The target is a Ner winged helix-turn-helix DNA-binding domain-containing protein from Pseudomonadota.

Target sequence: MNYEQYPLLNSFSQCDDGSWHAEDIKSAIRKSGITLRGLCERYDLPYGSVSKAISQPLKKGELAITDYLGVPVQLLFPTRWTVDGQRVRPRYADKYTTVAEYLSC

Starting nanobody, numbered sequentially along the chain: QVQLVESGGGLVQPRGSLRLSCAASGFPISLATTSWYRQAPGKEREMVSTIFGFTLKTNYSDSVKGRFTISRDNAKNTVYLHMNSLKPEDTAVYYCNAETEDGLPWGQGTQVTVSS

Folding the sequences together gives this model.
Amino acid sequence: MNYEQYPLLNSFSQCDDGSWHAEDIKSAIRKSGITLRGLCERYDLPYGSVSKAISQPLKKGELAITDYLGVPVQLLFPTRWTVDGQRVRPRYADKYTTVAEYLSC
Amino acid sequence: QVQLVESGGGLVQPRGSLRLSCAASGFPISLATTSWYRQAPGKEREMVSTIFGFTLKTNYSDSVKGRFTISRDNAKNTVYLHMNSLKPEDTAVYYCNAETEDGLPWGQGTQVTVSS
């Protein structure tokens, strides 16, 4: 888990919670030559799923974005996964060590 | 229940070859981004190679580019790591990891030892 193999992340800004800034993710998608809607169509997702996945947990949208951009899901959405590979559940978030927390140490 | 099982490790001479297998059960590997990692004694786990589910893009660490090839056989629900021109530095436990809707399962690992 290092950014040398995924240099796209070196250009991103992190929020205070360790998540990547949403506009960086949207910009990366657009610079790759596809719209957010086009990405939904390519991955057979409901309209708006990609935009929603950027702002809040939505597994199918996250997997589509990460597959398309070529970045593992736990690195692109590091606040949504534990270091053990489990999905962070919002009501139990303080009981987990997220990938974001691990990488910041 | 989703599972990954690695196999194909062993003892090999320098410049030898091995093929590792990562067999998936409980989910279709054809849609899952799958990565190989390795961990040598006293070192941190490092990423080796990734094959992405839909785009089929591949990524390799600089240390293995040109020597290792990742591939997928959807009919067997298995991802392979073809390792050629092996060096003593490639000695490690090799793990696979997949990105599924139900989590990021890890296998238990397979030992690769390249004798010097």
């Amino acid at each position: 888990m290092n950014y040398e193999q995924y240099p796209l992340l070196n250009s991103f800004s992190q929020c205070d919670d360790g998540s990547w800034h949403a506009e960086d993710i949207k910009s990366a998608i657009r610079k790759s030559g596809i719209t957010l809607r086009g990405l939904c169509e390519r991955y057979d997702l409901p309209y708006g799923s990609v935009s929603k996945a950027i702002s809040q947990p939505l597994k199918k949208g996250e997997l589509a974005i990460t597959d398309y951009l070529g970045v593992p899901v736990q690195l692109l959405f590091p606040t949504r996964w534990t270091v053990d590979g489990q999905r962070v559940r919002p009501r139990y978030a303080d009981k987990y060590t997220t990938v974001a927390e691990y990488l910041s140490c | 229940q989703v599972q990954l099982v690695e196999s194909g490790g062993g003892l090999v001479q320098p410049r030898g070859s091995l093929r590792l297998s990562c067999a998936a059960s409980g989910f279709p590997i054809s849609l899952a981004t799958t990565s190989w990692y390795r961990q040598a004694p006293g070192k941190e786990r490092e990423m080796v190679s990734t094959i992405f589910g839909f785009t089929l893009k591949t990524n390799y660490s600089d240390s293995v580019k040109g020597r290792f090839t990742i591939s997928r056989d959807n009919a067997k629900n298995t991802v392979y790591l073809h390792m050629n021109s092996l060096k003593p530095e490639d000695t490690a436990v090799y793990y696979c990891n997949a990105e599924t809707e139900d989590g990021l399962p890890w296998g238990q690992g397979t030992q690769v030892t390249v004798s010097s």

Every structure and binding effect described here comes from computation, with nothing measured at the bench.

We begin with F52V, in the binder's CDR2. F52 lies against the target's Y6, D67, G70, V71 and P72. The edit ranks worse than the starting design, and the variant has no reliable predicted placement. Valine probably cannot cover the surface that the ring spans.

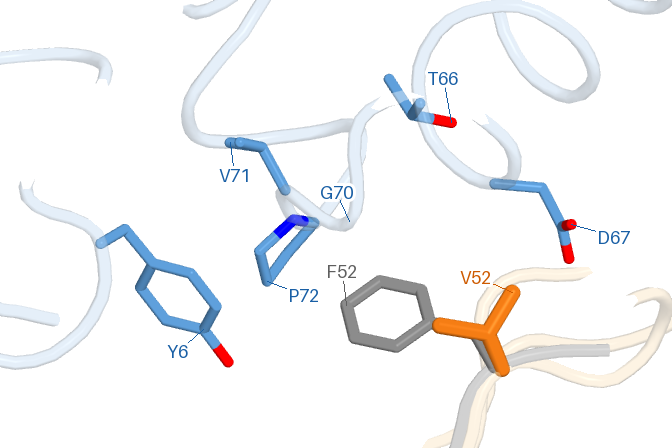
F52V overlaid on the earlier pose near target Y6, D67 and P72, with the old side chain gray, the new one orange and target residues blue. Only one of the repeated predictions is pictured each time, with dashes for its possible hydrogen bonds; the text goes by what most predictions agree on, which may be fewer bonds.

Next door is G53D. The binder's glycine hydrogen-bonds through its backbone to target D67. This ranks worse, and the binding mode becomes uncertain. A likely reason is repulsion between the new aspartate and D67.

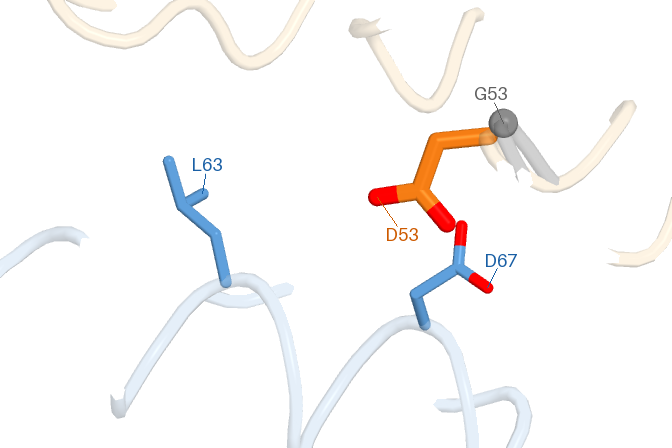
G53D overlaid on the earlier pose, with target L63 and D67.

In CDR3 we try E99V. The glutamate rests against target P72 and V73 and hydrogen-bonds to the V73 backbone. Valine ranks worse, leaving no dependable model of the complex. Its side chain cannot form that hydrogen bond, which may be the cost.

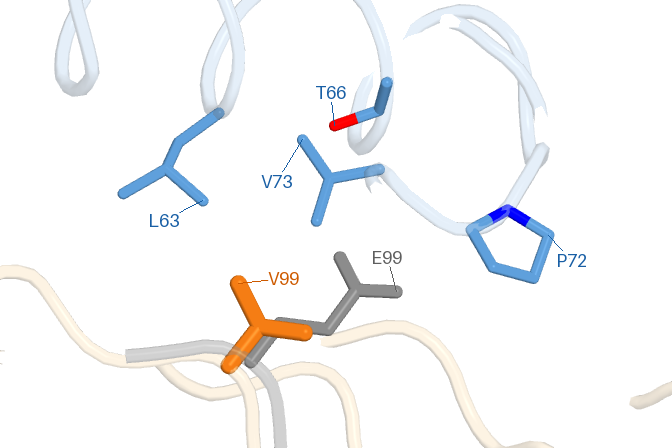
E99V beside target L63, T66, P72 and V73.

Back in CDR2, N59D changes an asparagine that hydrogen-bonds to the backbone of target Q5 and touches Y6. The result ranks worse, with the docking in doubt. Aspartate has nearly the same shape, so the added charge or the lost hydrogen-bond donor may be responsible.

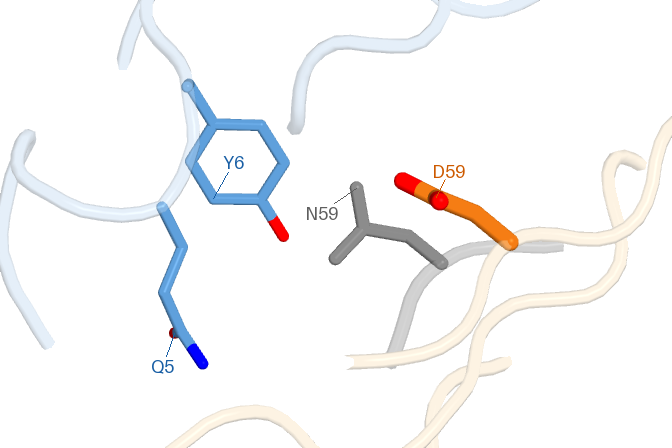
N59D beside target Q5 and Y6.

E99K reverses the charge of the binder residue that meets target P72 and V73. It ranks worse, and no convincing arrangement emerges. Lysine cannot accept a hydrogen bond from a backbone NH, as the glutamate presumably does.

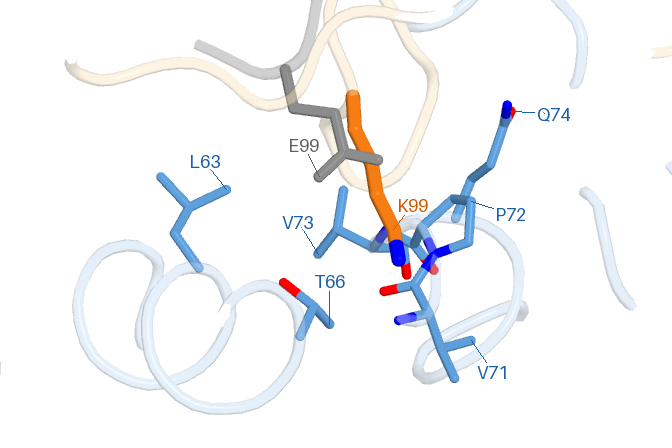
E99K overlaid on the earlier pose, near target P72, V73 and Q74.

E99M puts a long, neutral side chain in place of that same glutamate at target P72 and V73. Methionine also ranks worse, its placement unresolved. Length and nonpolar contact apparently do not substitute for the carboxylate.

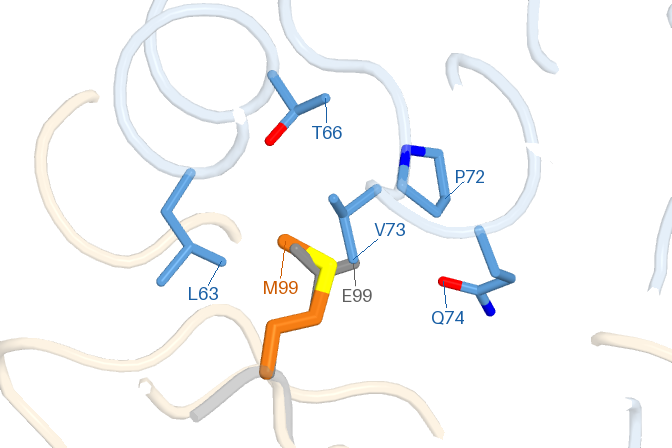
E99M near target P72, V73 and Q74.

G53H adds a ring to the binder glycine whose backbone bonds to target D67. This step ranks better and becomes the current lead. H53 keeps the backbone bond and also leans against D67. Elsewhere, binder T55 gains contact with D67, and binder N59 gains contact and a further hydrogen bond with target Q5. The position evidently has room, and histidine probably fills it without aspartate's negative charge.

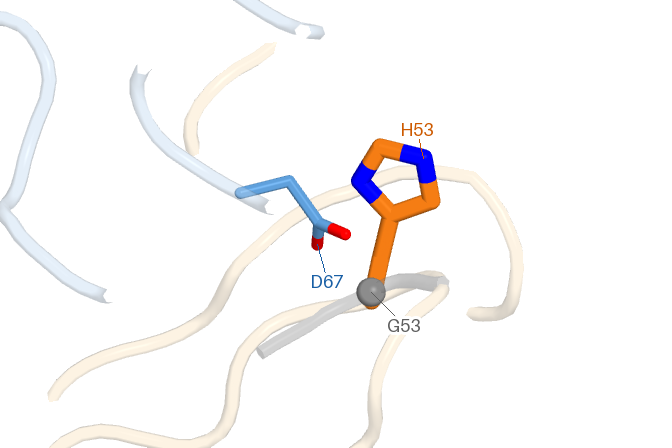
G53H beside target D67.

Working from that design, T50S trims a CDR2 threonine that hydrogen-bonds to target Y6. It ranks worse. Serine keeps the bond, while binder N59 loses its added bond to target Q5 and binder Y37 gains one to target Q74. Since the hydroxyl survives, the missing methyl group may be what matters.

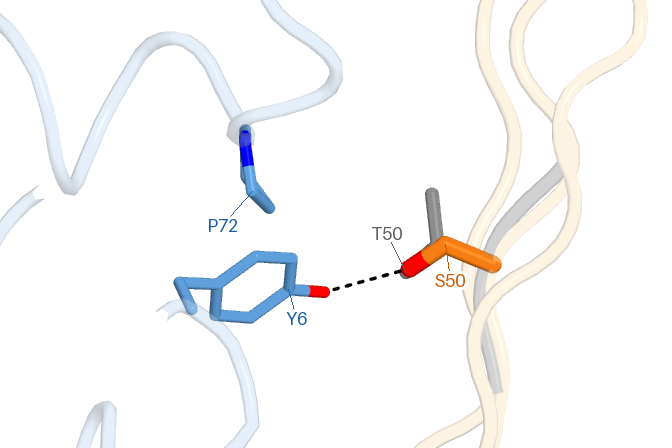
T50S with target Y6 and P72.

F52Y adds a hydroxyl to the binder ring that now contacts target T66, D67, G70, V71 and P72. Against the current lead it ranks worse, and its position on the target is unclear. The site may have neither room nor a partner for the hydroxyl.

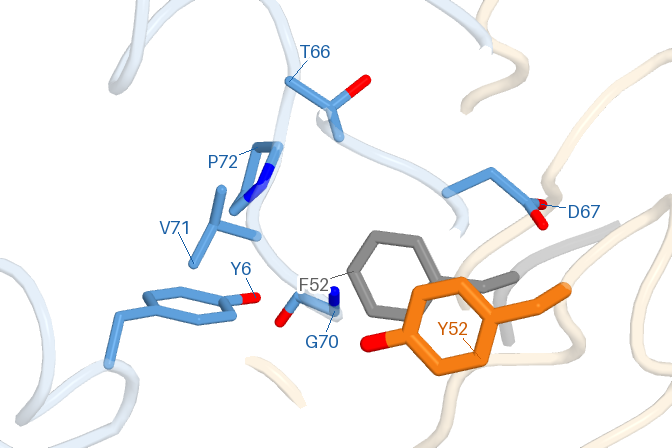
F52Y among target Y6, T66, D67, G70, V71 and P72.

F54L alters a CDR2 residue whose ring touches target R42 and Y43 and whose backbone bonds to D67. Leucine ranks worse. It holds on to Y43 and the backbone bond but no longer reaches R42, and binder N59 loses a bond to target Q5. An aromatic face probably suits the arginine and tyrosine better.

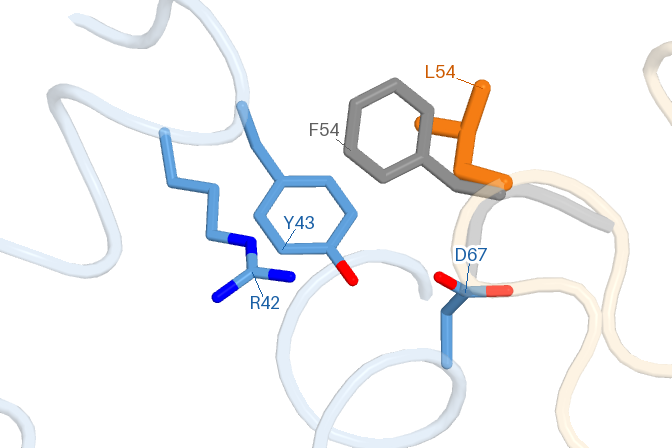
F54L with target R42, Y43 and D67.

E99R brings arginine to the binder position that touches target P72 and bonds to the V73 backbone. This one ranks far worse, with no trustworthy bound structure. Like the other replacements here it lacks the carboxylate, and its bulk and positive charge may add to the penalty.

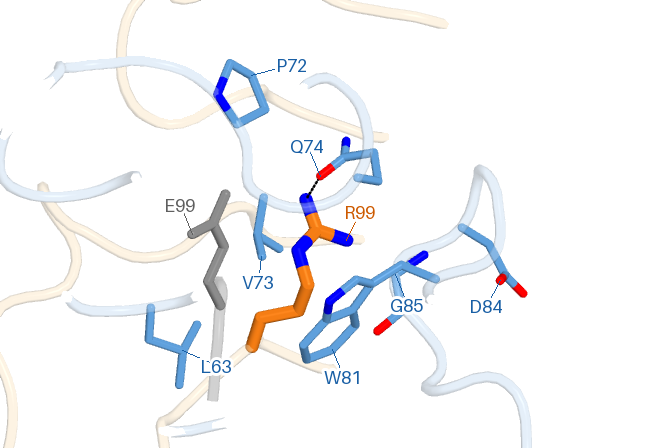
E99R with nearby target residues including P72, V73, Q74 and D84.

Further along CDR3 comes L104I. The leucine sits against target Q74, W81 and G85, and forms a backbone-to-backbone hydrogen bond with G85. Isoleucine ranks better, so the current lead now carries G53H and L104I. The local contacts are unchanged, though binder F52 regains contact with target Y6. Branching nearer the backbone might steady the loop, but the contacts do not establish why it helps.

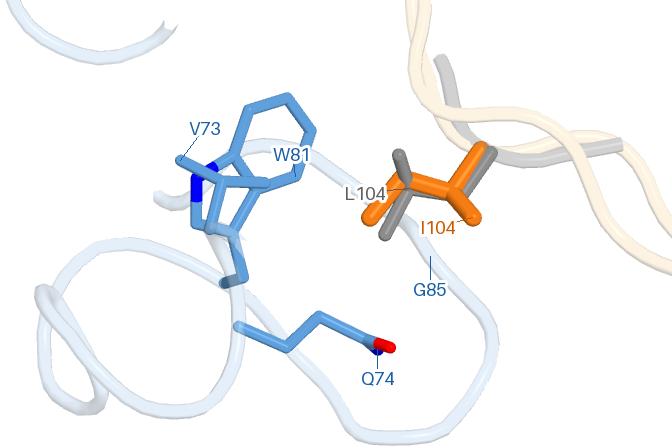
L104I with target V73, Q74, W81 and G85.

K57R keeps the positive charge of a CDR2 lysine that hydrogen-bonds to the backbone of target Y68. The variant ranks worse. Arginine bonds to the backbones of both Y68 and L69, so the contacts leave the drop unexplained. An extra hydrogen bond does not guarantee better predicted binding.

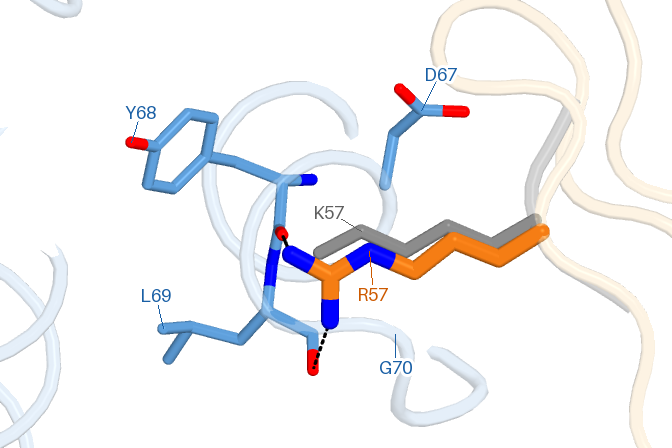
K57R beside target D67, Y68, L69 and G70.

With F52I, a branched aliphatic side chain replaces the binder ring lying across target Y6, T66, D67, G70, V71 and P72. It ranks far worse, and the prediction cannot place it with confidence. Hydrophobicity alone seems insufficient without the flat ring.

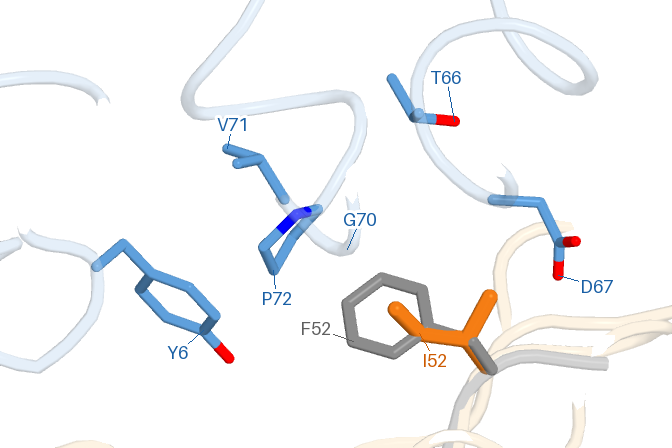
F52I overlaid on the earlier pose, near target Y6, D67, G70 and P72.

T50I replaces the hydroxyl through which binder T50 bonds to target Y6. The design ranks far better, and T50I joins the current lead. I50 gives up the hydrogen bond and settles against target P72. Binder M47 loses contact with target Y6 and P72, and binder F52 with Y6. Taken with the serine result, this suggests that nonpolar bulk beside the proline is worth more than the bond to Y6.

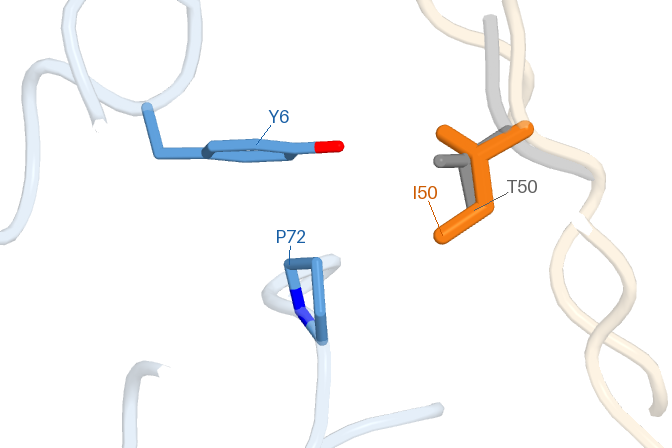
T50I with target Y6 and P72.

I104W enlarges the binder residue that meets target Q74, W81 and G85. Tryptophan ranks far worse. It keeps those contacts and the G85 backbone bond, and adds target V73. Binder Y37 gains a bond to target Q74 and binder F52 touches target P72, but binder E99 loses its bond to the V73 backbone. The large ring may disturb that bond, which would fit the earlier sensitivity of position 99.

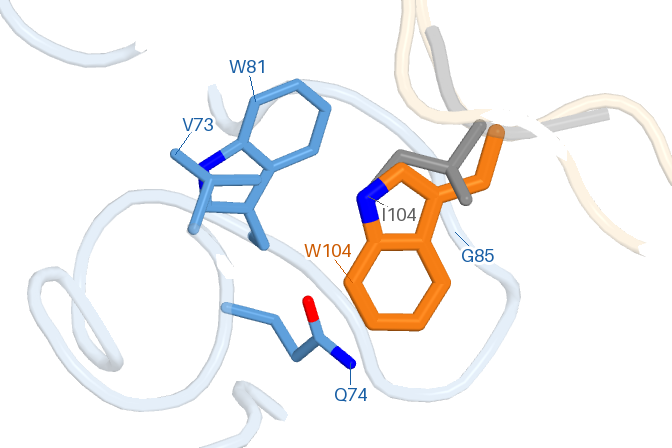
I104W with target V73, Q74, W81 and G85.

F52T puts a small polar residue where the binder's ring now touches target D67, G70 and V71. The outcome ranks far worse. Threonine reaches D67 and G70 but not V71. Binder H53 loses a hydrogen bond to D67, binder T55 trades close contact with D67 for a hydrogen bond, and binder M47 picks up target Q5 and Y6. Without the ring, CDR2 appears to sit differently.

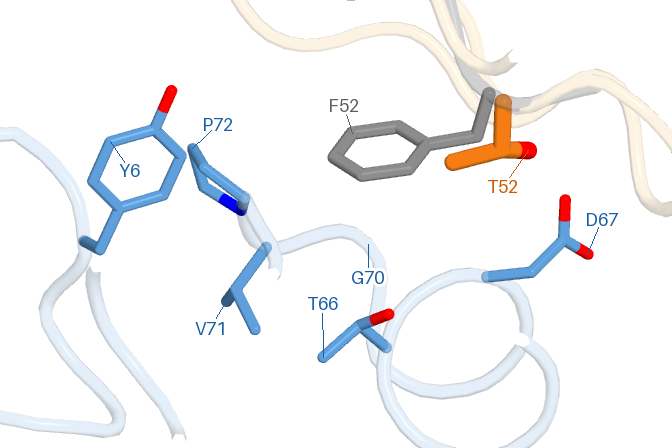
F52T among target Y6, T66, D67, G70, V71 and P72.

D102G removes a CDR3 side chain from a residue with no persistent target contact. It ranks about the same and is not carried forward. Glycine makes no lasting contact either, so this position probably contributes little.

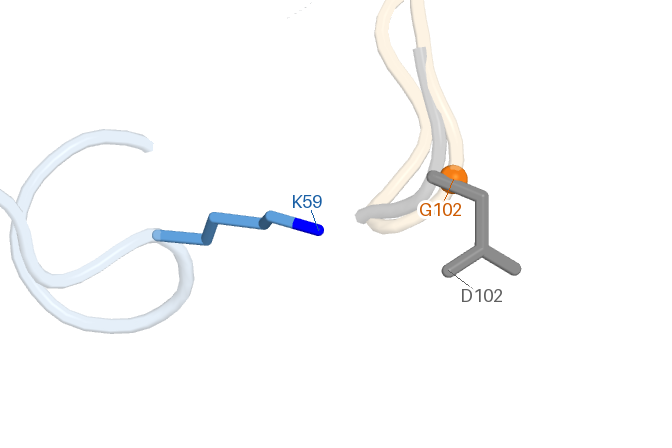
D102G near target K59.

The best design overall carries T50I, G53H and L104I. It ranks far better than the start, and its interface is predicted with confidence.

Final sequence: QVQLVESGGGLVQPRGSLRLSCAASGFPISLATTSWYRQAPGKEREMVSIIFHFTLKTNYSDSVKGRFTISRDNAKNTVYLHMNSLKPEDTAVYYCNAETEDGIPWGQGTQVTVSS

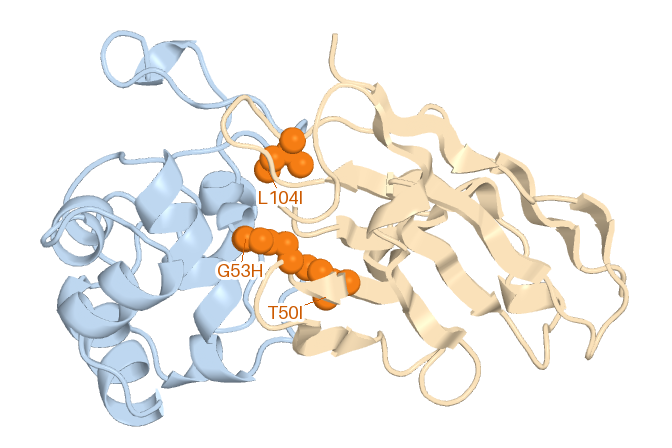
The final complex, with the target pale blue, the binder pale orange and the side chains that differ from the start as orange spheres.

So what does this target want from a binder? The predictions favor a CDR2 gathered around target D67, with backbone hydrogen bonds from binder positions 53, 54 and 55. They favor histidine at 53, phenylalanine at 52 over target G70 and V71, phenylalanine at 54 against target R42 and Y43, and nonpolar isoleucine at 50 beside target P72. Lysine at 57 and asparagine at 59 are preferred for bonding to the target's backbone. In CDR3, they favor glutamate at 99 for the backbone of target V73, and a medium-sized, branched isoleucine at 104 against target Q74, W81 and G85. Binder E101 also meets target K59 and K60, but was never varied.

The predictions argue against negative charge at binder positions 53 and 59, serine at 50, leucine at 54, arginine at 57 and tryptophan at 104. They also argue for leaving F52 and E99 alone, since every replacement tried at either ranks worse.